Interviewer: The target is protein CopB from Bacillota: MAYNAKSQRDYNNKCNVVRLKYTEKETKEYNRLIRYIENTDQTKTAYIKALIKSDLDNKGITYNE

The starting antibody Fv, numbered sequentially along each chain, is: VH: QVQLVQSGAEVKKPGASVKVSCETSGYSLTDYSISWVRQAPGHGLEWMGWINKFFGATNYAQKLQGRVTMTTDTSTSTAYMELRSLRSDDTAVYYCARNTDSGPFLAYWGQGTLVTVSS VL: DIQMTQSPSSVSASVGDRVTITCRASQGNSKYLAWFQHKPGKAPKLLIYAASNLQSGVPSRFSGSGSGTDFTLTISSLQPEDFATYYCQQKYGGRRTFGQGTRLEIK

Co-folded model of the target and the binder:
């Protein structure tokens, strides 16, 4: 399938984004995260989303408006 | 030392299923995913998928979706790959493999399991 | 899924020769590019990781280079034990893809 730059930009503009920054002082914590997700073949995005979903589910936070 | 030891060779008829085991030692199965790779006679290596213990996550090669199931049993430190609805072109040597701890690179391999599918 | 193309499909060479094998990936980068050696009856062996890093226990005559989508594996002085099939592998989008392989044969 050929890449379409315009379609990709349109999709990205509709996404909700959460940004996480590890500062230089937090490098050891960042490194252990990367080691774990790479050892388990995951991505940062998938790992973090699964943890957040699990936490919210455990707290009973529903999808209600 | 890390070791991956696989179950023995299998002969199956078309339409059957096969389940190959991969017993791990020298590390905790919860800390690394297991990938499965196969090679049919006269063909190259083909990645089949991986499984990890984080929420039981799996990722399967697109062409195998719906026919493959990967599982683990932490009490026996064993990973399993089940392939259903076997066809003759599923005849191959099947390998399990684990990543290094310096990146997602398959450094540790089982000895391989020959699966022959014939009528 | 990405496409991985190796060249050549086979090469015939003599002990002592310099051999270069190339791999082109449709996507991905050098961070996840690996090279494997595979001999009949044996498990694949990791040679190079992250395009250019030599795996522990692999002889220094093996080297890898490249970036972006174009990568090479070089054997600087071929030895008898190097006759095998070589595969590049890329990890992209959570999935892995091997090249079709390059068979290295004795001349």
């Amino acid at each position: 399938m050929a890449y379409n730059a315009k379609s990709q930009r349109d999709y990205n503009n509709k996404c909700n984004v959460v940004r996480l920054k590890y500062t230089e002082k937090e490098t050891k914590e960042y490194n252990r995260l990367i080691r774990y997700i790479e050892n388990t073949d995951q991505t940062k995005t998938a790992y973090i989303k699964a943890l957040i979903k699990s936490d919210l589910d455990n707290k009973g936070i529903t999808y209600n408006e | 030392q890390v070791q991956l030891v696989q179950s023995g060779a299998e002969v199956k008829k078309p339409g059957a299923s096969v389940k190959v085991s991969c017993e791990t030692s020298g590390y905790s199965l919860t800390d690394y995913s297991i990938s499965w790779v196969r090679q049919a006679p006269g063909h190259g290596l083909e990645w089949m998928g991986w499984i990890n213990k984080f929420f039981g996550a799996t990722n399967y090669a697109q062409k195998l979706q719906g026919r493959v199931t990967m599982t683990t049993d932490t009490s026996t430190s064993t990973a399993y790959m089940e392939l259903r609805s076997l066809r003759s072109d599923d005849t191959a040597v099947y390998y399990c493999a684990r990543n290094t701890d310096s990146g997602p690179f398959l450094a540790y391999w089982g000895q391989g399991t020959l699966v022959t599918v014939s009528s | 899924d990405i496409q991985m193309t190796q060249s050549p499909s086979s090469v015939s060479a003599s002990v002592g020769d310099r051999v270069t094998i190339t791999c082109r990936a449709s996507q991905g980068n050098s961070k996840y590019l690996a090279w494997f050696q595979h001999k009949p009856g044996k498990a694949p062996k990791l040679l190079i990781y992250a395009a250019s890093n030599l795996q522990s226990g692999v002889p220094s005559r093996f080297s890898g280079s490249g970036s972006g989508t174009d990568f090479t594996l070089t054997i600087s002085s071929l030895q008898p034990e190097d006759f095998a099939t070589y595969y590049c592998q890329q990890k992209y989008g959570g999935r892995r893809t091997f090249g079709q392989g390059t068979r290295l044969e004795i001349k």

Designer: Every structure and binding outcome here is computed rather than measured.

Interviewer: The first trial is VH S35→N, in CDR-H1, where the serine only grazes target D41. Is that favourable or unfavourable for binding?

Designer: Favourable, by prediction, and it becomes the current lead. The asparagine hydrogen-bonds to D41, and VL K91 gains a hydrogen bond to that residue's backbone. The longer side chain probably brings a donor within reach of the carboxylate.

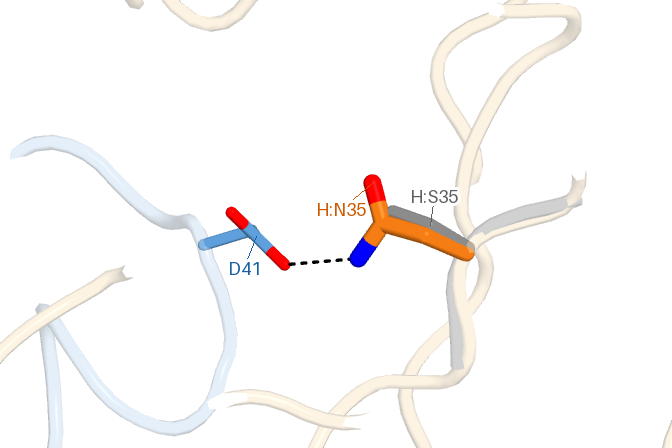
VH S35→N beside target D41, with the old side chain gray, the new one orange and the target blue. The close-ups each come from a single predicted structure, whose polar contacts are dashed; the text goes by what most predictions agree on, which may be fewer bonds.

Interviewer: Next is VH D101→Y in CDR-H3. The aspartate brushes target R35 and N39. Does this replacement damage the interface?

Designer: Yes, predicted binding suffers badly, so the current lead stays. The variant has no reliable bound pose, and the aspartate's faint contacts don't explain so large a loss.

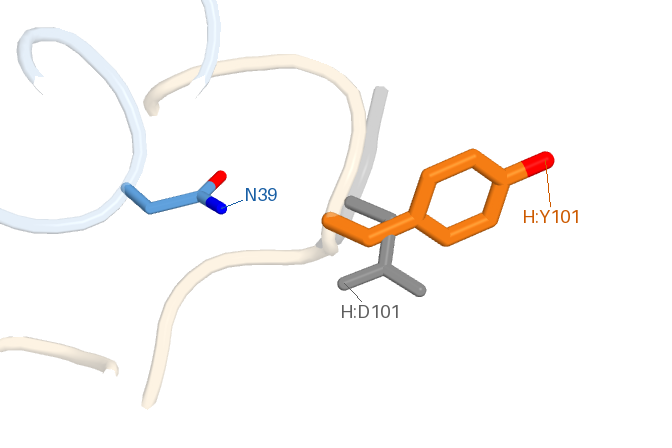
VH D101→Y overlaid on the earlier design's pose, with target N39.

Interviewer: VH P104 in CDR-H3 rests against target E38, and VL Y32 in CDR-L1 hydrogen-bonds to it. Is binding preserved in the VH P104→L/VL Y32→F variant?

Designer: No, it's predicted to be greatly reduced, and we drop the pair. No convincing complex emerges. Phenylalanine lacks the hydroxyl for that hydrogen bond, and leucine gives up proline's restraint on the loop. Either could matter, but they changed together.

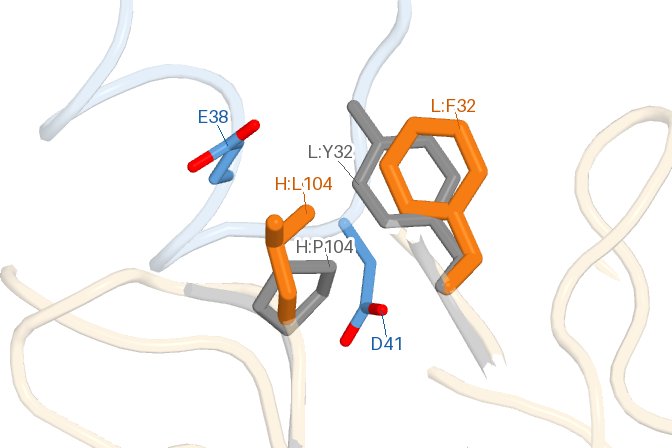
VH P104→L/VL Y32→F overlaid on the earlier design's pose, with target E38 and D41.

Interviewer: Is binding gained or reduced with VH Y32→L/T100→Y? The CDR-H1 tyrosine lies against target N39, which the CDR-H3 threonine just skims.

Designer: Sharply reduced in the prediction, so neither is kept. The binder's position is too uncertain to read new contacts. Losing a flat ring against N39 might hurt, as might crowding that spot with a new one from CDR-H3.

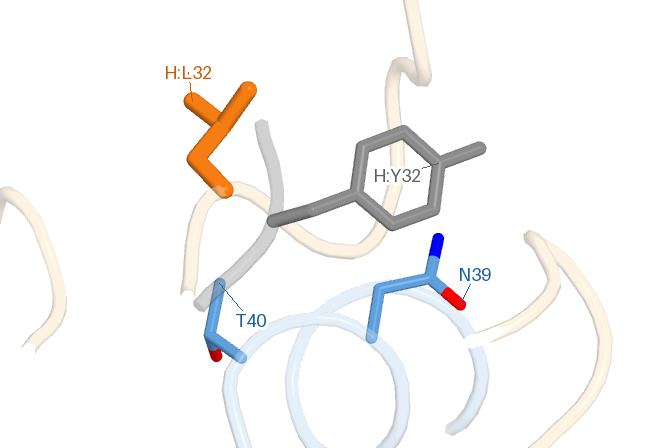
VH Y32→L overlaid on the earlier design's pose, with target N39 and T40.

Interviewer: VH D31 in CDR-H1 sits at the fringe of target N39 and T40, while VH A107 in CDR-H3 has no lasting target contact. Would ordering VH D31→R/A107→G give me a better binder than I have now?

Designer: Yes, a better one as predicted, and both replacements enter the current lead. The contacts don't show why: arginine stays at the fringe and glycine stays clear of the target. Swapping a negative charge for a positive one may suit this acidic patch, or glycine may let the loop settle, but neither is tested alone.

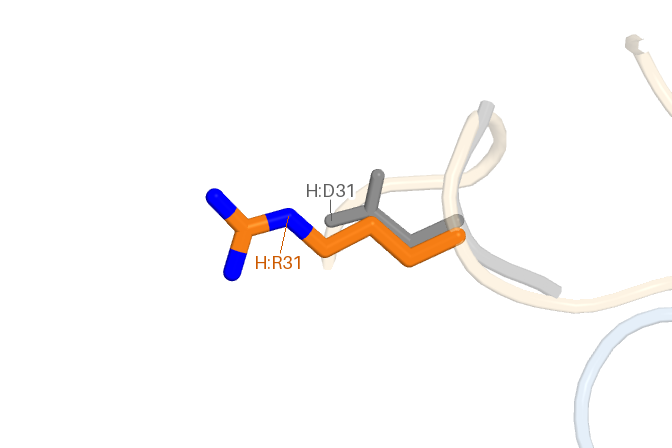
VH D31→R, with no target residue close enough to be drawn.

Interviewer: VH K53→H/D101→Y: good idea or bad idea? The CDR-H2 lysine makes no steady target contact, and the aspartate now only grazes target N39.

Designer: Neither, really. Predicted binding holds steady, and the current lead stays. Histidine also stays off the target, while the tyrosine lies against target R35 and hydrogen-bonds to it. This same tyrosine was very costly earlier, so its effect seems to depend on the surrounding sequence, which now differs at VH 31, 53 and 107.

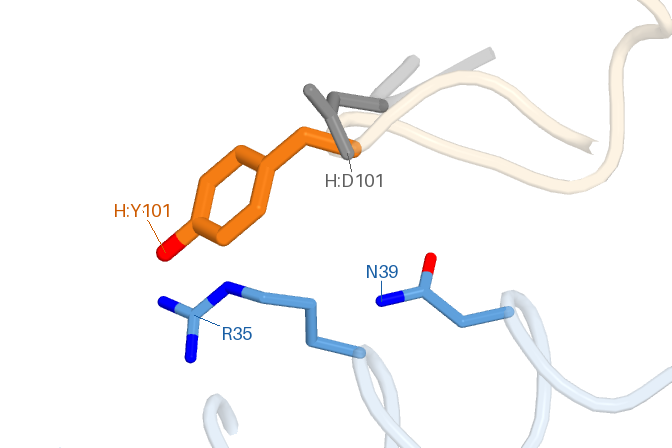
VH K53→H/D101→Y, showing position 101 with target R35 and N39.

Interviewer: How would you class VH G103→P, favourable or unfavourable? That CDR-H3 glycine makes only glancing contact with target E38.

Designer: Strongly unfavourable in the model, so glycine stays. Proline is just as marginal to E38, but VH N99 loses its hydrogen bond to the E38 backbone, and VL K91 loses its bond to the D41 backbone. Proline's ring restricts the main chain, so it probably reshapes the loop and disturbs contacts beyond its own.

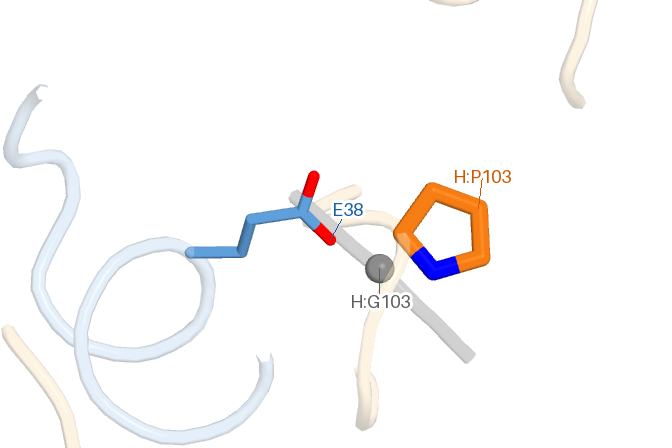
VH G103→P beside target E38.

Interviewer: Can you tell me whether VH R31→D/F55→R harms the interface? The arginine is at the edge of target N39 and T40, and the CDR-H2 phenylalanine covers target A50 and S54.

Designer: Yes, binding is expected to suffer severely, and both are discarded. There is no trustworthy pose to inspect. A charged arginine seems a poor partner for the small, nonpolar A50 on that helix. But restoring aspartate also undoes half of an earlier successful pair, so the blame can't be assigned.

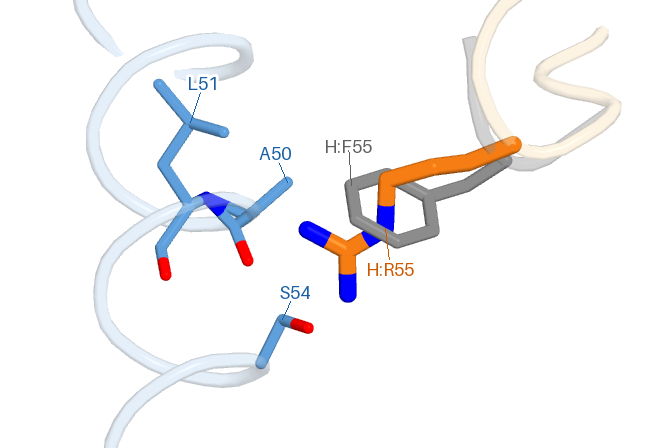
VH F55→R overlaid on the earlier design's pose, with target A50, L51 and S54.

Interviewer: In the current lead, VL K31 in CDR-L1 hardly reaches target E38. Is binding preserved with VL K31→R?

Designer: Yes, essentially preserved in the prediction, and the current lead is unchanged. Arginine forms a salt bridge with E38 to no clear benefit. If that pair is exposed, it may do little more than replace the water around both charges.

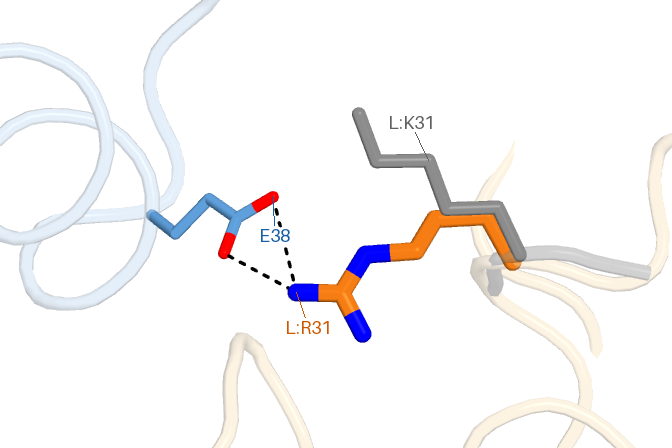
VL K31→R beside target E38.

Interviewer: Its neighbour, VL Y32, both leans on target E38 and hydrogen-bonds to it. Does VL Y32→R gain binding or reduce it?

Designer: Neither; computed binding is about the same, and we keep tyrosine. Arginine makes a salt bridge with E38 instead. It looks like an even trade between two ways of engaging a carboxylate.

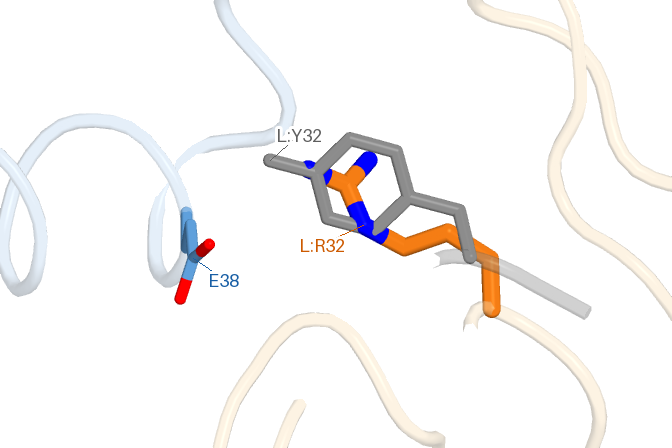
VL Y32→R beside target E38.

Interviewer: In CDR-H2, VH K53 has no steady partner and VH F55 lies over target A50 and S54. Would I get a better binder by ordering VH K53→H/F55→P?

Designer: Yes, the prediction is for a better binder, and this becomes the current lead. Histidine makes no lasting contact, and proline touches A50 but not S54. Next door, VH F54 trades its packing against target Q42 for a backbone hydrogen bond to it. Proline may fix the turn in a helpful shape while remaining nonpolar against A50, though histidine's share isn't isolated.

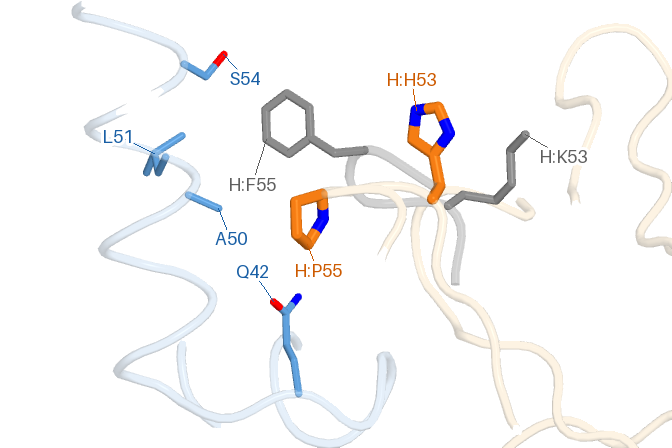
VH K53→H/F55→P with target Q42, A50, L51 and S54.

Interviewer: Good idea or bad: VH N52→D/P55→S? The CDR-H2 asparagine nestles against target T40 and hydrogen-bonds to its backbone, and the proline sits on target A50.

Designer: Bad idea; predicted affinity drops steeply, so the current lead stands. Aspartate still touches T40 and finds a hydrogen bond to target Q42, but loses the backbone bond, plausibly because it lacks asparagine's amide donor. Serine leaves A50 and only brushes Q42. VH F54 also loses its Q42 backbone bond and its A50 contact, suggesting that the loop has shifted.

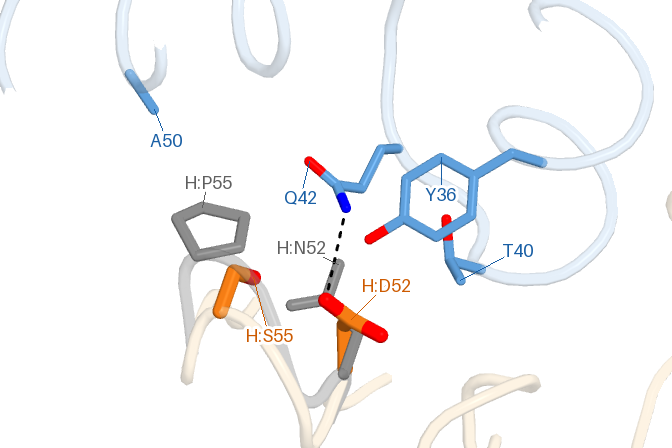
VH N52→D/P55→S with target Y36, T40, Q42 and A50.

Interviewer: VH N35 hydrogen-bonds to target D41, and VH W50 in CDR-H2 presses against it. State whether VH N35→Y/W50→K is favourable or unfavourable.

Designer: Very unfavourable, as modelled, and we keep neither. Tyrosine still hydrogen-bonds to D41, and lysine contacts it and bonds to its backbone. But VH S33 loses its packing and hydrogen bond with D41, and swaps a bond to the target's N39 backbone for one to the T40 backbone. The pocket probably depends on precise fit, beyond simply offering donors and positive charge.

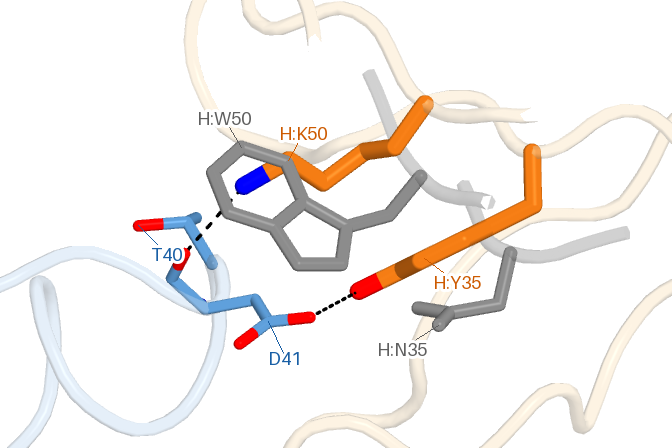
VH N35→Y/W50→K with target T40 and D41.

Interviewer: VH S33 in CDR-H1 hydrogen-bonds to target D41 and the N39 backbone, and fits against T40 and D41. VL R96 in CDR-L3 forms a salt bridge with D41. Does VH S33→G/VL R96→Y damage the interface?

Designer: Yes, the predicted loss is large, and the pair is set aside. Glycine retains only the main-chain bond to N39. Tyrosine touches and hydrogen-bonds to D41 but offers no charge, and VH P104 comes off target E38. Removing both a hydroxyl and a counter-charge likely leaves D41 poorly satisfied.

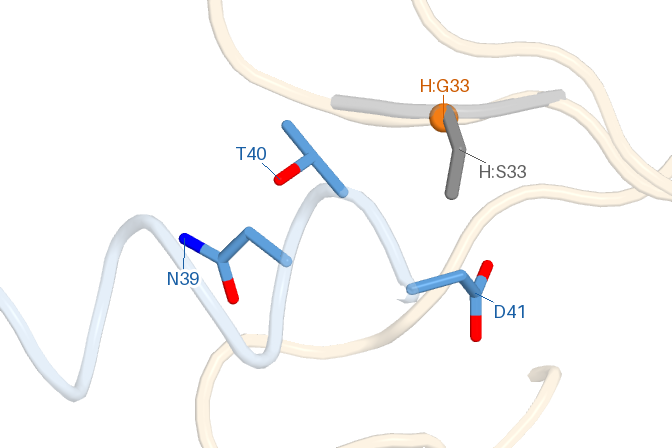
VH S33→G with target N39, T40 and D41.

Interviewer: Does binding survive VH N35→S/F54→L? The asparagine bonds to target D41. The phenylalanine lies against target Y47, A50, L51 and S54, with a backbone hydrogen bond to Q42.

Designer: No, it's computed to fall a long way, so the current lead remains. Serine scarcely reaches D41, and VL K91 loses its bond to the D41 backbone, reversing the first trial's gains. Leucine gives up the helix contacts and makes a backbone hydrogen bond to target Y36 instead; it may be too small to span that surface. A new salt bridge from VL K31 to target E38 doesn't compensate.

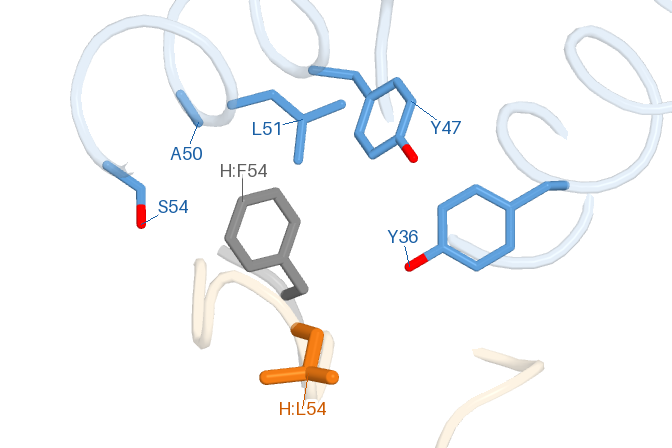
VH F54→L with target Y36, Y47, A50, L51 and S54.

Interviewer: VH Y32 rests on target N39, and VL Y32 hydrogen-bonds to target E38. Is binding gained or reduced with VH Y32→F/VL Y32→K?

Designer: Neither; it's predicted to be about unchanged, so we keep both tyrosines. Phenylalanine preserves the N39 contact, suggesting that the ring matters more than the hydroxyl. Lysine only grazes E38, so the VL hydrogen bond appears dispensable here.

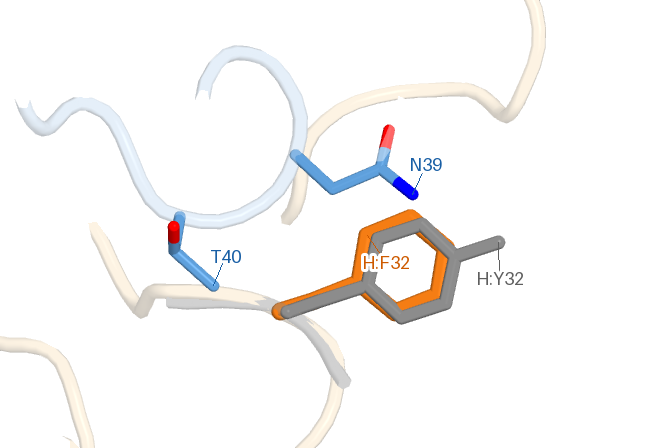
VH Y32→F with target N39 and T40.

Interviewer: Which design is best overall?

Designer: The one carrying VH D31→R/S35→N/K53→H/F55→P/A107→G. It is predicted to bind far better than the start, with moderate confidence in the modelled interface.

Its sequence is: VH: QVQLVQSGAEVKKPGASVKVSCETSGYSLTRYSINWVRQAPGHGLEWMGWINHFPGATNYAQKLQGRVTMTTDTSTSTAYMELRSLRSDDTAVYYCARNTDSGPFLGYWGQGTLVTVSS VL: DIQMTQSPSSVSASVGDRVTITCRASQGNSKYLAWFQHKPGKAPKLLIYAASNLQSGVPSRFSGSGSGTDFTLTISSLQPEDFATYYCQQKYGGRRTFGQGTRLEIK

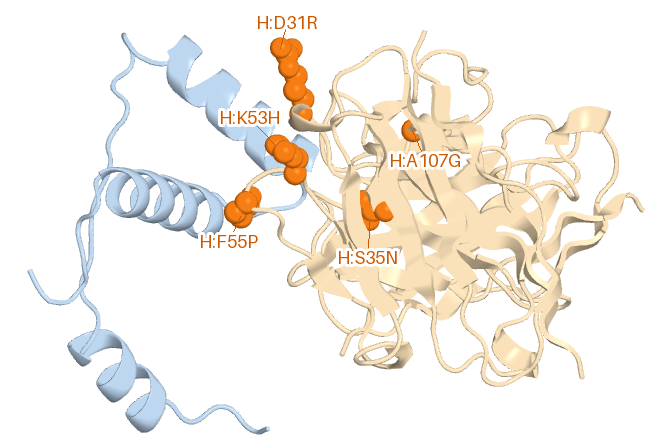
The final complex, with the target pale blue, the binder pale orange and side chains that differ from the start as orange spheres.

Interviewer: What does this target want from a binder?

Designer: The predictions favour a closely fitted pocket around the target's loop residue D41: hydrogen-bonding side chains at VH S33, N35 and N99, an aromatic wall at VH W50, and positive charges at VL K91 and R96. They also favour bonds to the target backbone from E38 to T40, supplied by VH S33, N52 and N99, and an aromatic ring at VH 32 against N39.

On the helix bearing target Y47, A50 and L51, the preference is for phenylalanine at VH 54 beside a nonpolar residue such as proline at VH 55. Target E38 is more forgiving on the VL side, where tyrosine or a basic residue serves at position 32 and new salt bridges bring no clear predicted gain.

Avoid proline at VH 103. Be wary of rebuilding the D41 pocket, replacing VH N52 or P104, or putting polar side chains at VH 55, though those warnings rest on paired replacements.